# An antibody Fv against a MoaD/ThiS family protein from Hellea

The binder, an antibody Fv, covered a surface of helices and loops on a MoaD/ThiS family protein from Hellea, where exposed hydrophobic side chains lay beside polar and charged ones. All structures and outcomes here were computed, and none was measured.

Target: MITILFFGNLGDIFPTMEISLPPSVITIEDLTLWLSENMFISEKTLLKKGNRISINKNIITGNVSLKDGDEIAFMSPLSGG

Starting Fv: VH: QVQLKQSGAELVRPGASVKLSCKASGYTFTDYYMNWLKKRPGQGLEWIARIRPDRGRTYYNENFKDKATLTAEKSSSNVYMQLSSLTSEDSAVYFCARTPDSEDIIITGLLDVWGTGTTVTVSS VL: DIVMTQSQKFMSTSGGDRVSITCKTSQNIPLLLAWFQQKPGQSPKLLIYSASNRYTGVSDRFTGSGSGTEFIFTISYAQSEDLADYFCHQMLQAPLTFGAGTKLELK

H: and L: mark heavy- and light-chain residues, numbered sequentially along each chain; unprefixed residues belong to the target. Each round was made from, and compared with, the incumbent, the best design so far.

Round 1. H:D101T/L:A94G was predicted to be harmful. H:Asp101 in CDR-H3 had formed a salt bridge with Lys44, while L:Ala94 in CDR-L3 had rested against Asn38 and Phe40. The swaps removed a charge and a methyl group, but no reliable pose emerged to show which mattered.

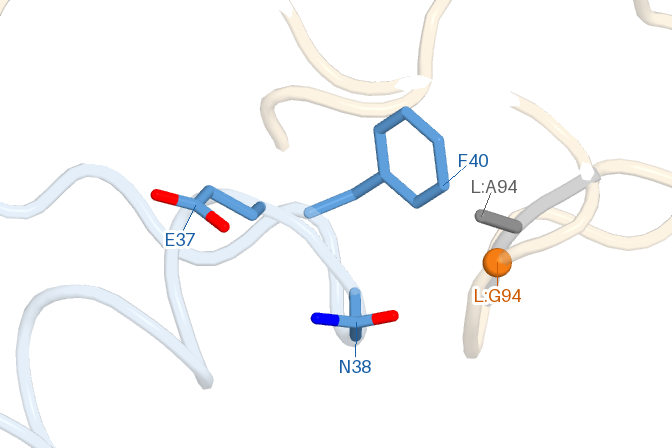
L:A94G near Glu37, Asn38 and Phe40, with the old side chain gray, the new orange and target residues blue. Here and below, any dashes link polar atoms that lie close in one sampled model; the text counts only contacts that most of the models share.

Round 2. H:T108I/L:L92P was predicted to be harmless but no improvement, so the incumbent stayed. In a shifted pose, H:Ile108 in CDR-H3 met Phe14, replacing threonine's hydrogen bonds to the Phe40 backbone. L:Pro92 in CDR-L3 lost leucine's contacts with Pro15 and Met39. New contacts may have offset the losses.

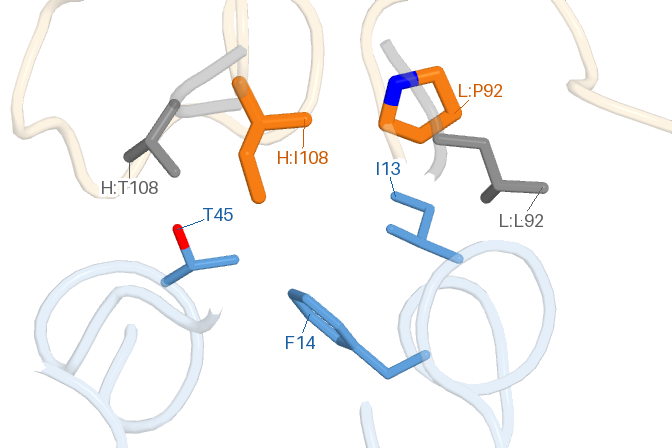
H:T108I/L:L92P near Ile13, Phe14 and Thr45, with the old binder laid onto the new pose.

Round 3. L:P30K/L:L92F was predicted to be helpful and became the incumbent. In CDR-L1, proline had touched only Pro15; L:Lys30 also lay along Ile13 and Phe14 and hydrogen-bonded to the Gly11 backbone. L:Phe92 retained Pro15 and Met39. Fuller coverage of this hydrophobic patch plausibly outweighed losing the H:Asp101 salt bridge, though neither swap was tested alone.

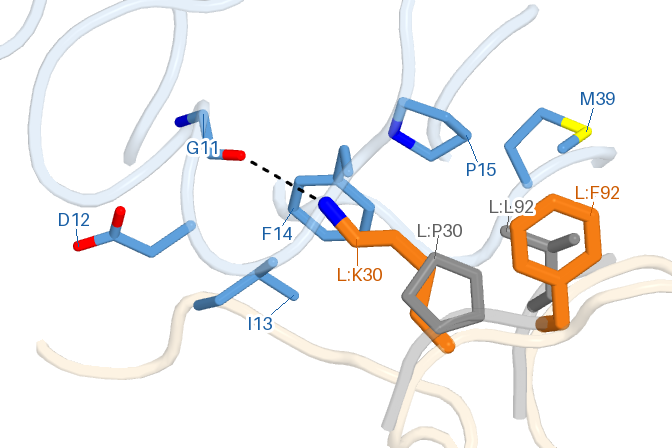
L:P30K/L:L92F beside Gly11, Ile13, Phe14, Pro15 and Met39.

Round 4. H:I105L, in CDR-H3, was predicted to be severely harmful. Leucine kept isoleucine's backbone hydrogen bonds to Ser42 and Thr45, although H:Arg52 lost a salt bridge to Glu43. The contacts hardly explained so large a decline; the loop may have preferred a side chain branched at the β-carbon.

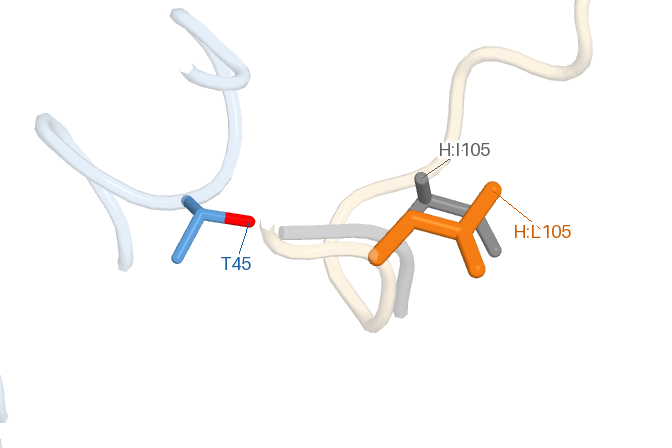
H:I105L beside Thr45.

Round 5. For H:Y59E/H:G109V, the predicted effect was very harmful. H:Tyr59 in CDR-H2 had leaned on Glu37 and hydrogen-bonded to Asn38. Glutamate lost that bond and brought a negative charge close to Glu37, probably causing repulsion. H:Val109 in CDR-H3, like glycine, only grazed Phe40, but could have disturbed the loop.

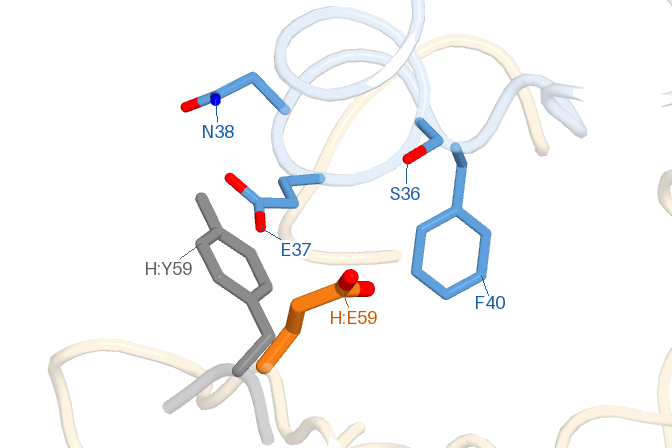
H:Y59E near Ser36, Glu37, Asn38 and Phe40.

Round 6. H:R57T/H:Y59G was predicted to be harmful. H:Arg57 had lain against Leu33 and paired with Glu37; threonine merely brushed Leu33, and H:Gly59 made no lasting contact. Shortening both CDR-H2 side chains apparently cost more than new salt bridges elsewhere repaid.

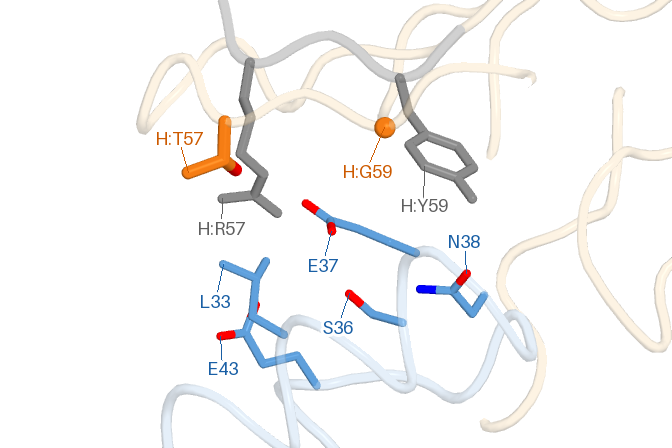
H:R57T/H:Y59G near Leu33, Glu37 and Asn38.

Round 7. H:S102A/L:A94R came out as harmless in the prediction, without displacing the incumbent. Position H:102 in CDR-H3 remained peripheral. L:Arg94 preserved alanine's contacts and added a hydrogen bond to Asn38, while H:Tyr59 lost its own, perhaps an even exchange.

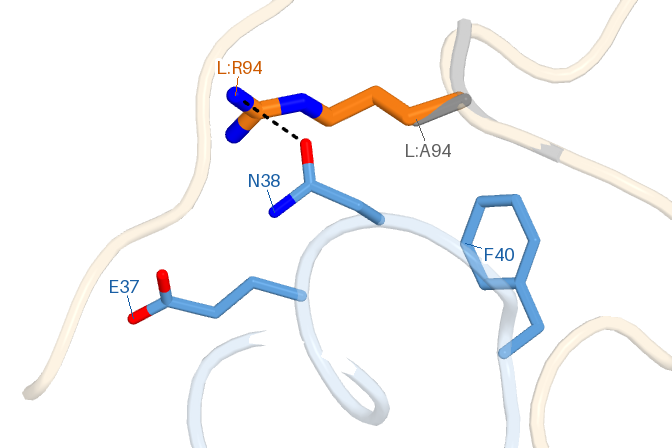
L:A94R beside Glu37, Asn38 and Phe40.

Round 8. H:T108S was predicted to be harmful. Serine retained the hydroxyl but lost both hydrogen bonds to Phe40, and H:Ile105 lost its bonds to Ser42 and Thr45. Threonine's methyl group may have helped seat the loop, consistent with the tolerance of similarly branched isoleucine in round 2.

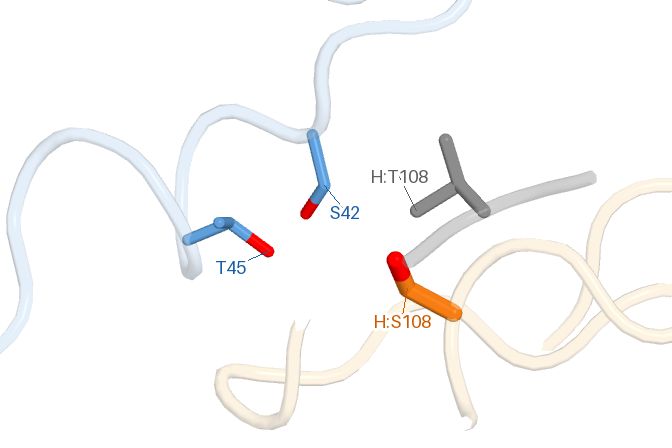
H:T108S near Ser42 and Thr45, with the old binder laid onto the new pose.

Round 9. The prediction for H:R52Y/H:T108D was harmful. H:Tyr52 in CDR-H2 gave up arginine's salt bridge to Glu43. H:Asp108 hydrogen-bonded to Ser42 and Thr45 instead of Phe40, while H:Ile105 lost those two partners and H:Ile106 left Ile13. The new polar contacts seemingly came at the expense of established ones.

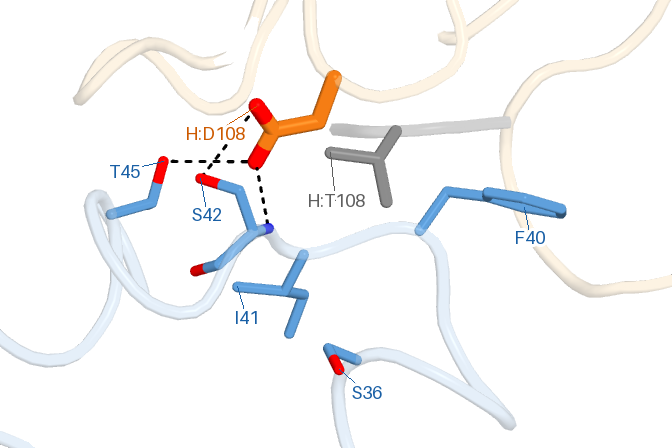
H:T108D among Phe40, Ile41, Ser42 and Thr45.

Round 10. H:I107F was predicted to be harmful. This CDR-H3 isoleucine had packed against Ile13, whereas phenylalanine found no consistent partner. The pose moved and H:Ile105 lost its backbone bonds, suggesting that the ring fitted poorly despite being hydrophobic.

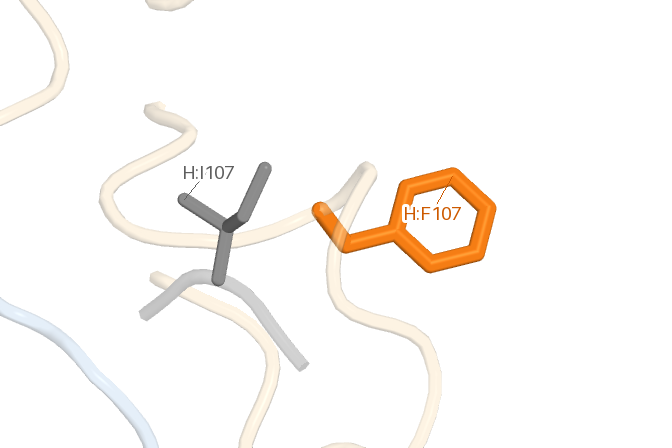
H:I107F, with the old binder laid onto the new pose and no target residue close enough to draw.

Round 11. H:R50I/H:Y59D was predicted to be strongly harmful. H:Arg50 in CDR-H2 had hydrogen-bonded to the Ser36 backbone and covered Phe40. Isoleucine could not supply that side-chain bond, and aspartate risked repelling Glu37. Without a trustworthy pose, both explanations remained conjecture.

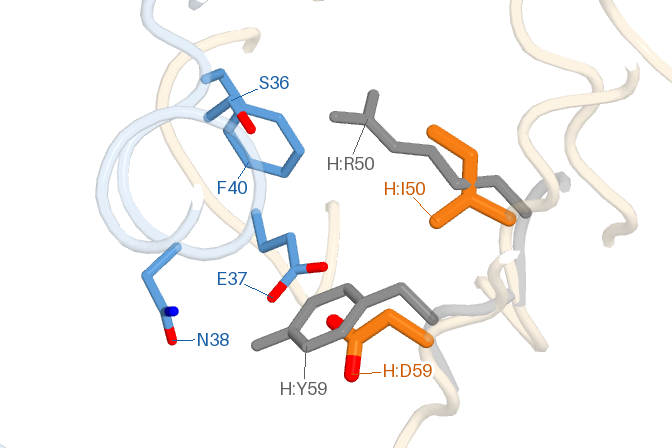
H:R50I/H:Y59D near Ser36, Glu37, Asn38 and Phe40, with the variant laid onto the earlier pose.

Round 12. H:I105V was predicted to be helpful and was carried forward. Valine kept the backbone bonds to Ser42 and Thr45; H:Asp101 regained its Lys44 salt bridge, and H:Ile107 reached Phe14. Unlike leucine, valine preserved β-branching, and its smaller size may have let the loop settle better.

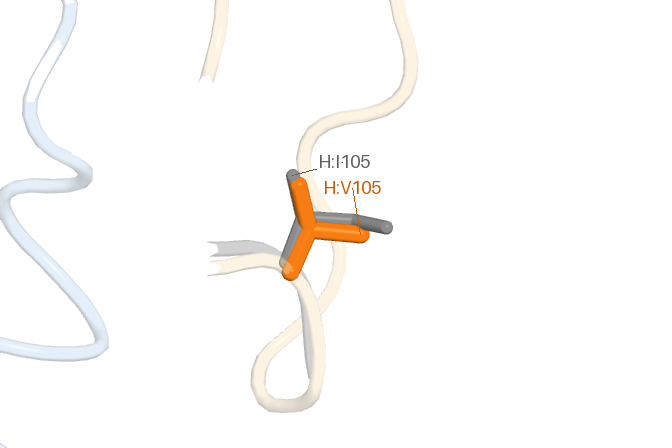
H:I105V, with no target residue close enough to draw.

Round 13. H:Y59K/H:G109F was harmful according to the prediction. H:Lys59 still engaged Glu37 and Asn38, and H:Phe109 added packing against Phe40, Ile41 and Ser42. However, the Glu43 and Lys44 salt bridges and the H:Val105 bond to Ser42 disappeared. The added bulk may have displaced CDR-H3.

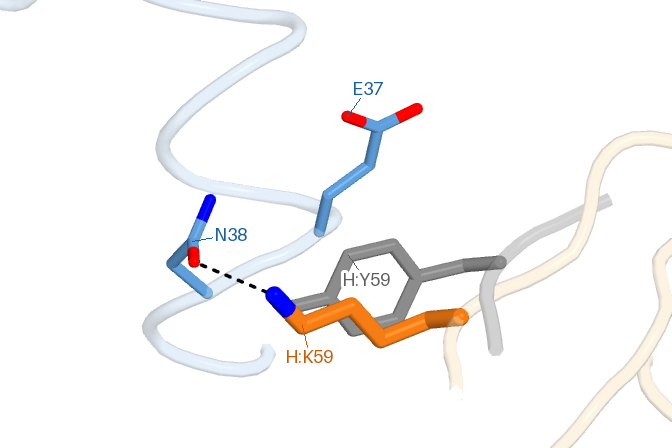
H:Y59K beside Glu37 and Asn38.

Round 14. H:I106V/L:M91Q was predicted to be harmful. H:Ile106 in CDR-H3 had packed against Ile13 and Phe14 and formed a backbone bond with Ser42. Valine held none of these, and neighboring H:Val105 and H:Ile107 also lost contacts. L:Gln91 in CDR-L3 stayed marginal, making the shortened isoleucine the likelier cause.

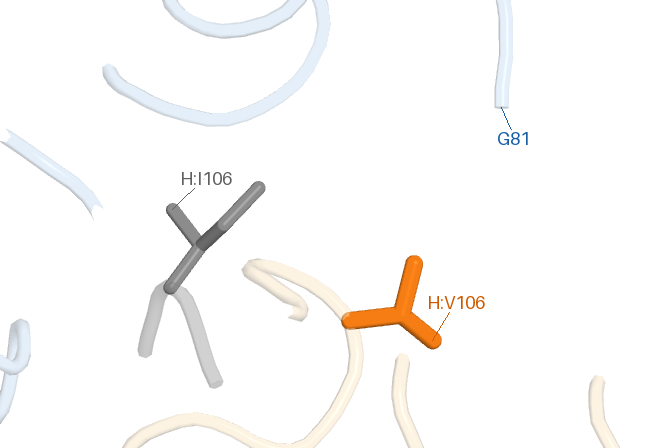
H:I106V near Gly81, with the old binder laid onto the new pose.

Round 15. A harmful effect was predicted for L:M91R/L:L96A. In CDR-L3, L:Arg91 scarcely reached Met39 and Phe40, while L:Ala96 still touched Phe40, as leucine had. Heavy-chain bonds to Asn38, Ser42 and Glu43 were lost. A smaller side chain or an added charge beside Phe40 may have unsettled the fit.

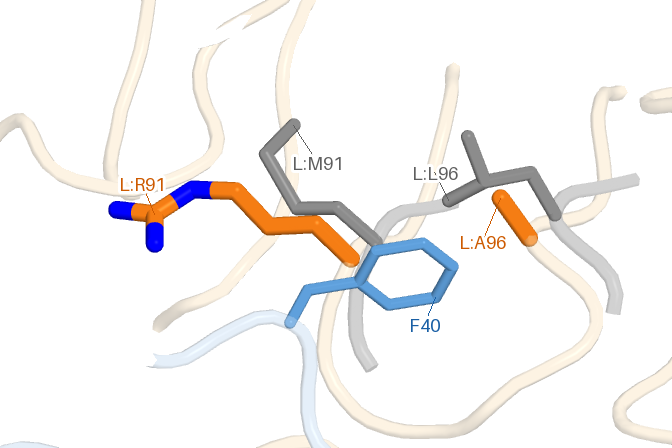
L:M91R/L:L96A beside Phe40.

Round 16. H:Y59V/H:S102Y was predicted to be helpful and became the incumbent. H:Val59 stayed against Glu37 but gave up the Asn38 hydrogen bond, which was evidently dispensable here. H:Tyr102, like serine, only skimmed Lys44. These contacts did not explain the gain.

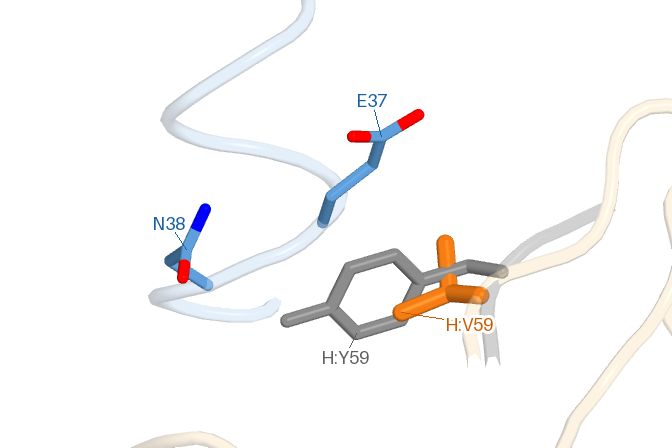
H:Y59V beside Glu37 and Asn38.

The best design combined L:P30K/L:L92F, H:I105V and H:Y59V/H:S102Y. It was predicted to be far better than the start, with moderate confidence in its modelled interface.

Final Fv: VH: QVQLKQSGAELVRPGASVKLSCKASGYTFTDYYMNWLKKRPGQGLEWIARIRPDRGRTVYNENFKDKATLTAEKSSSNVYMQLSSLTSEDSAVYFCARTPDYEDVIITGLLDVWGTGTTVTVSS VL: DIVMTQSQKFMSTSGGDRVSITCKTSQNIKLLLAWFQQKPGQSPKLLIYSASNRYTGVSDRFTGSGSGTEFIFTISYAQSEDLADYFCHQMFQAPLTFGAGTKLELK

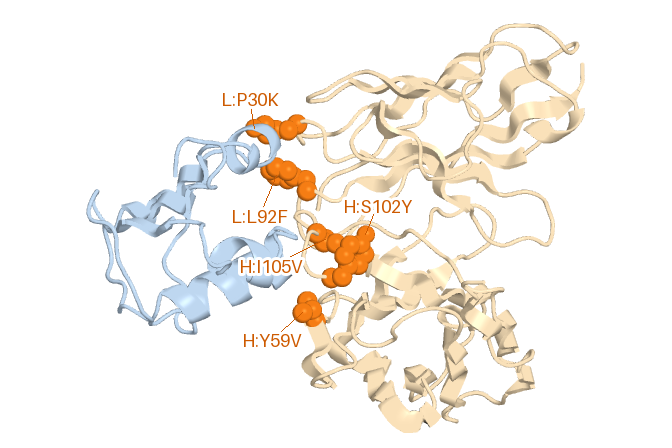
The final complex, with the target pale blue, the binder pale orange and side chains differing from the start as orange spheres.

The predictions favored covering Ile13, Phe14, Pro15 and Met39 with the aliphatic H:Ile106 and H:Ile107, the long L:Lys30 and the aromatic L:Phe92. Along Phe40 to Thr45, they favored backbone hydrogen bonds from compact, β-branched H:Val105 and H:Thr108. Around Ser36 to Phe40, the preferred design kept arginines at H:50 and H:57, an uncharged residue at H:59, and nonpolar L:Ala94 and L:Leu96 against Phe40.

They disfavored leucine at H:105, phenylalanine at H:107 and serine at H:108. Paired swaps also cautioned, less conclusively, against acidic residues facing Glu37, shortening H:Ile106 and enlarging H:Gly109. Extra contacts were generally not favored when CDR-H3 lost its existing backbone bonds.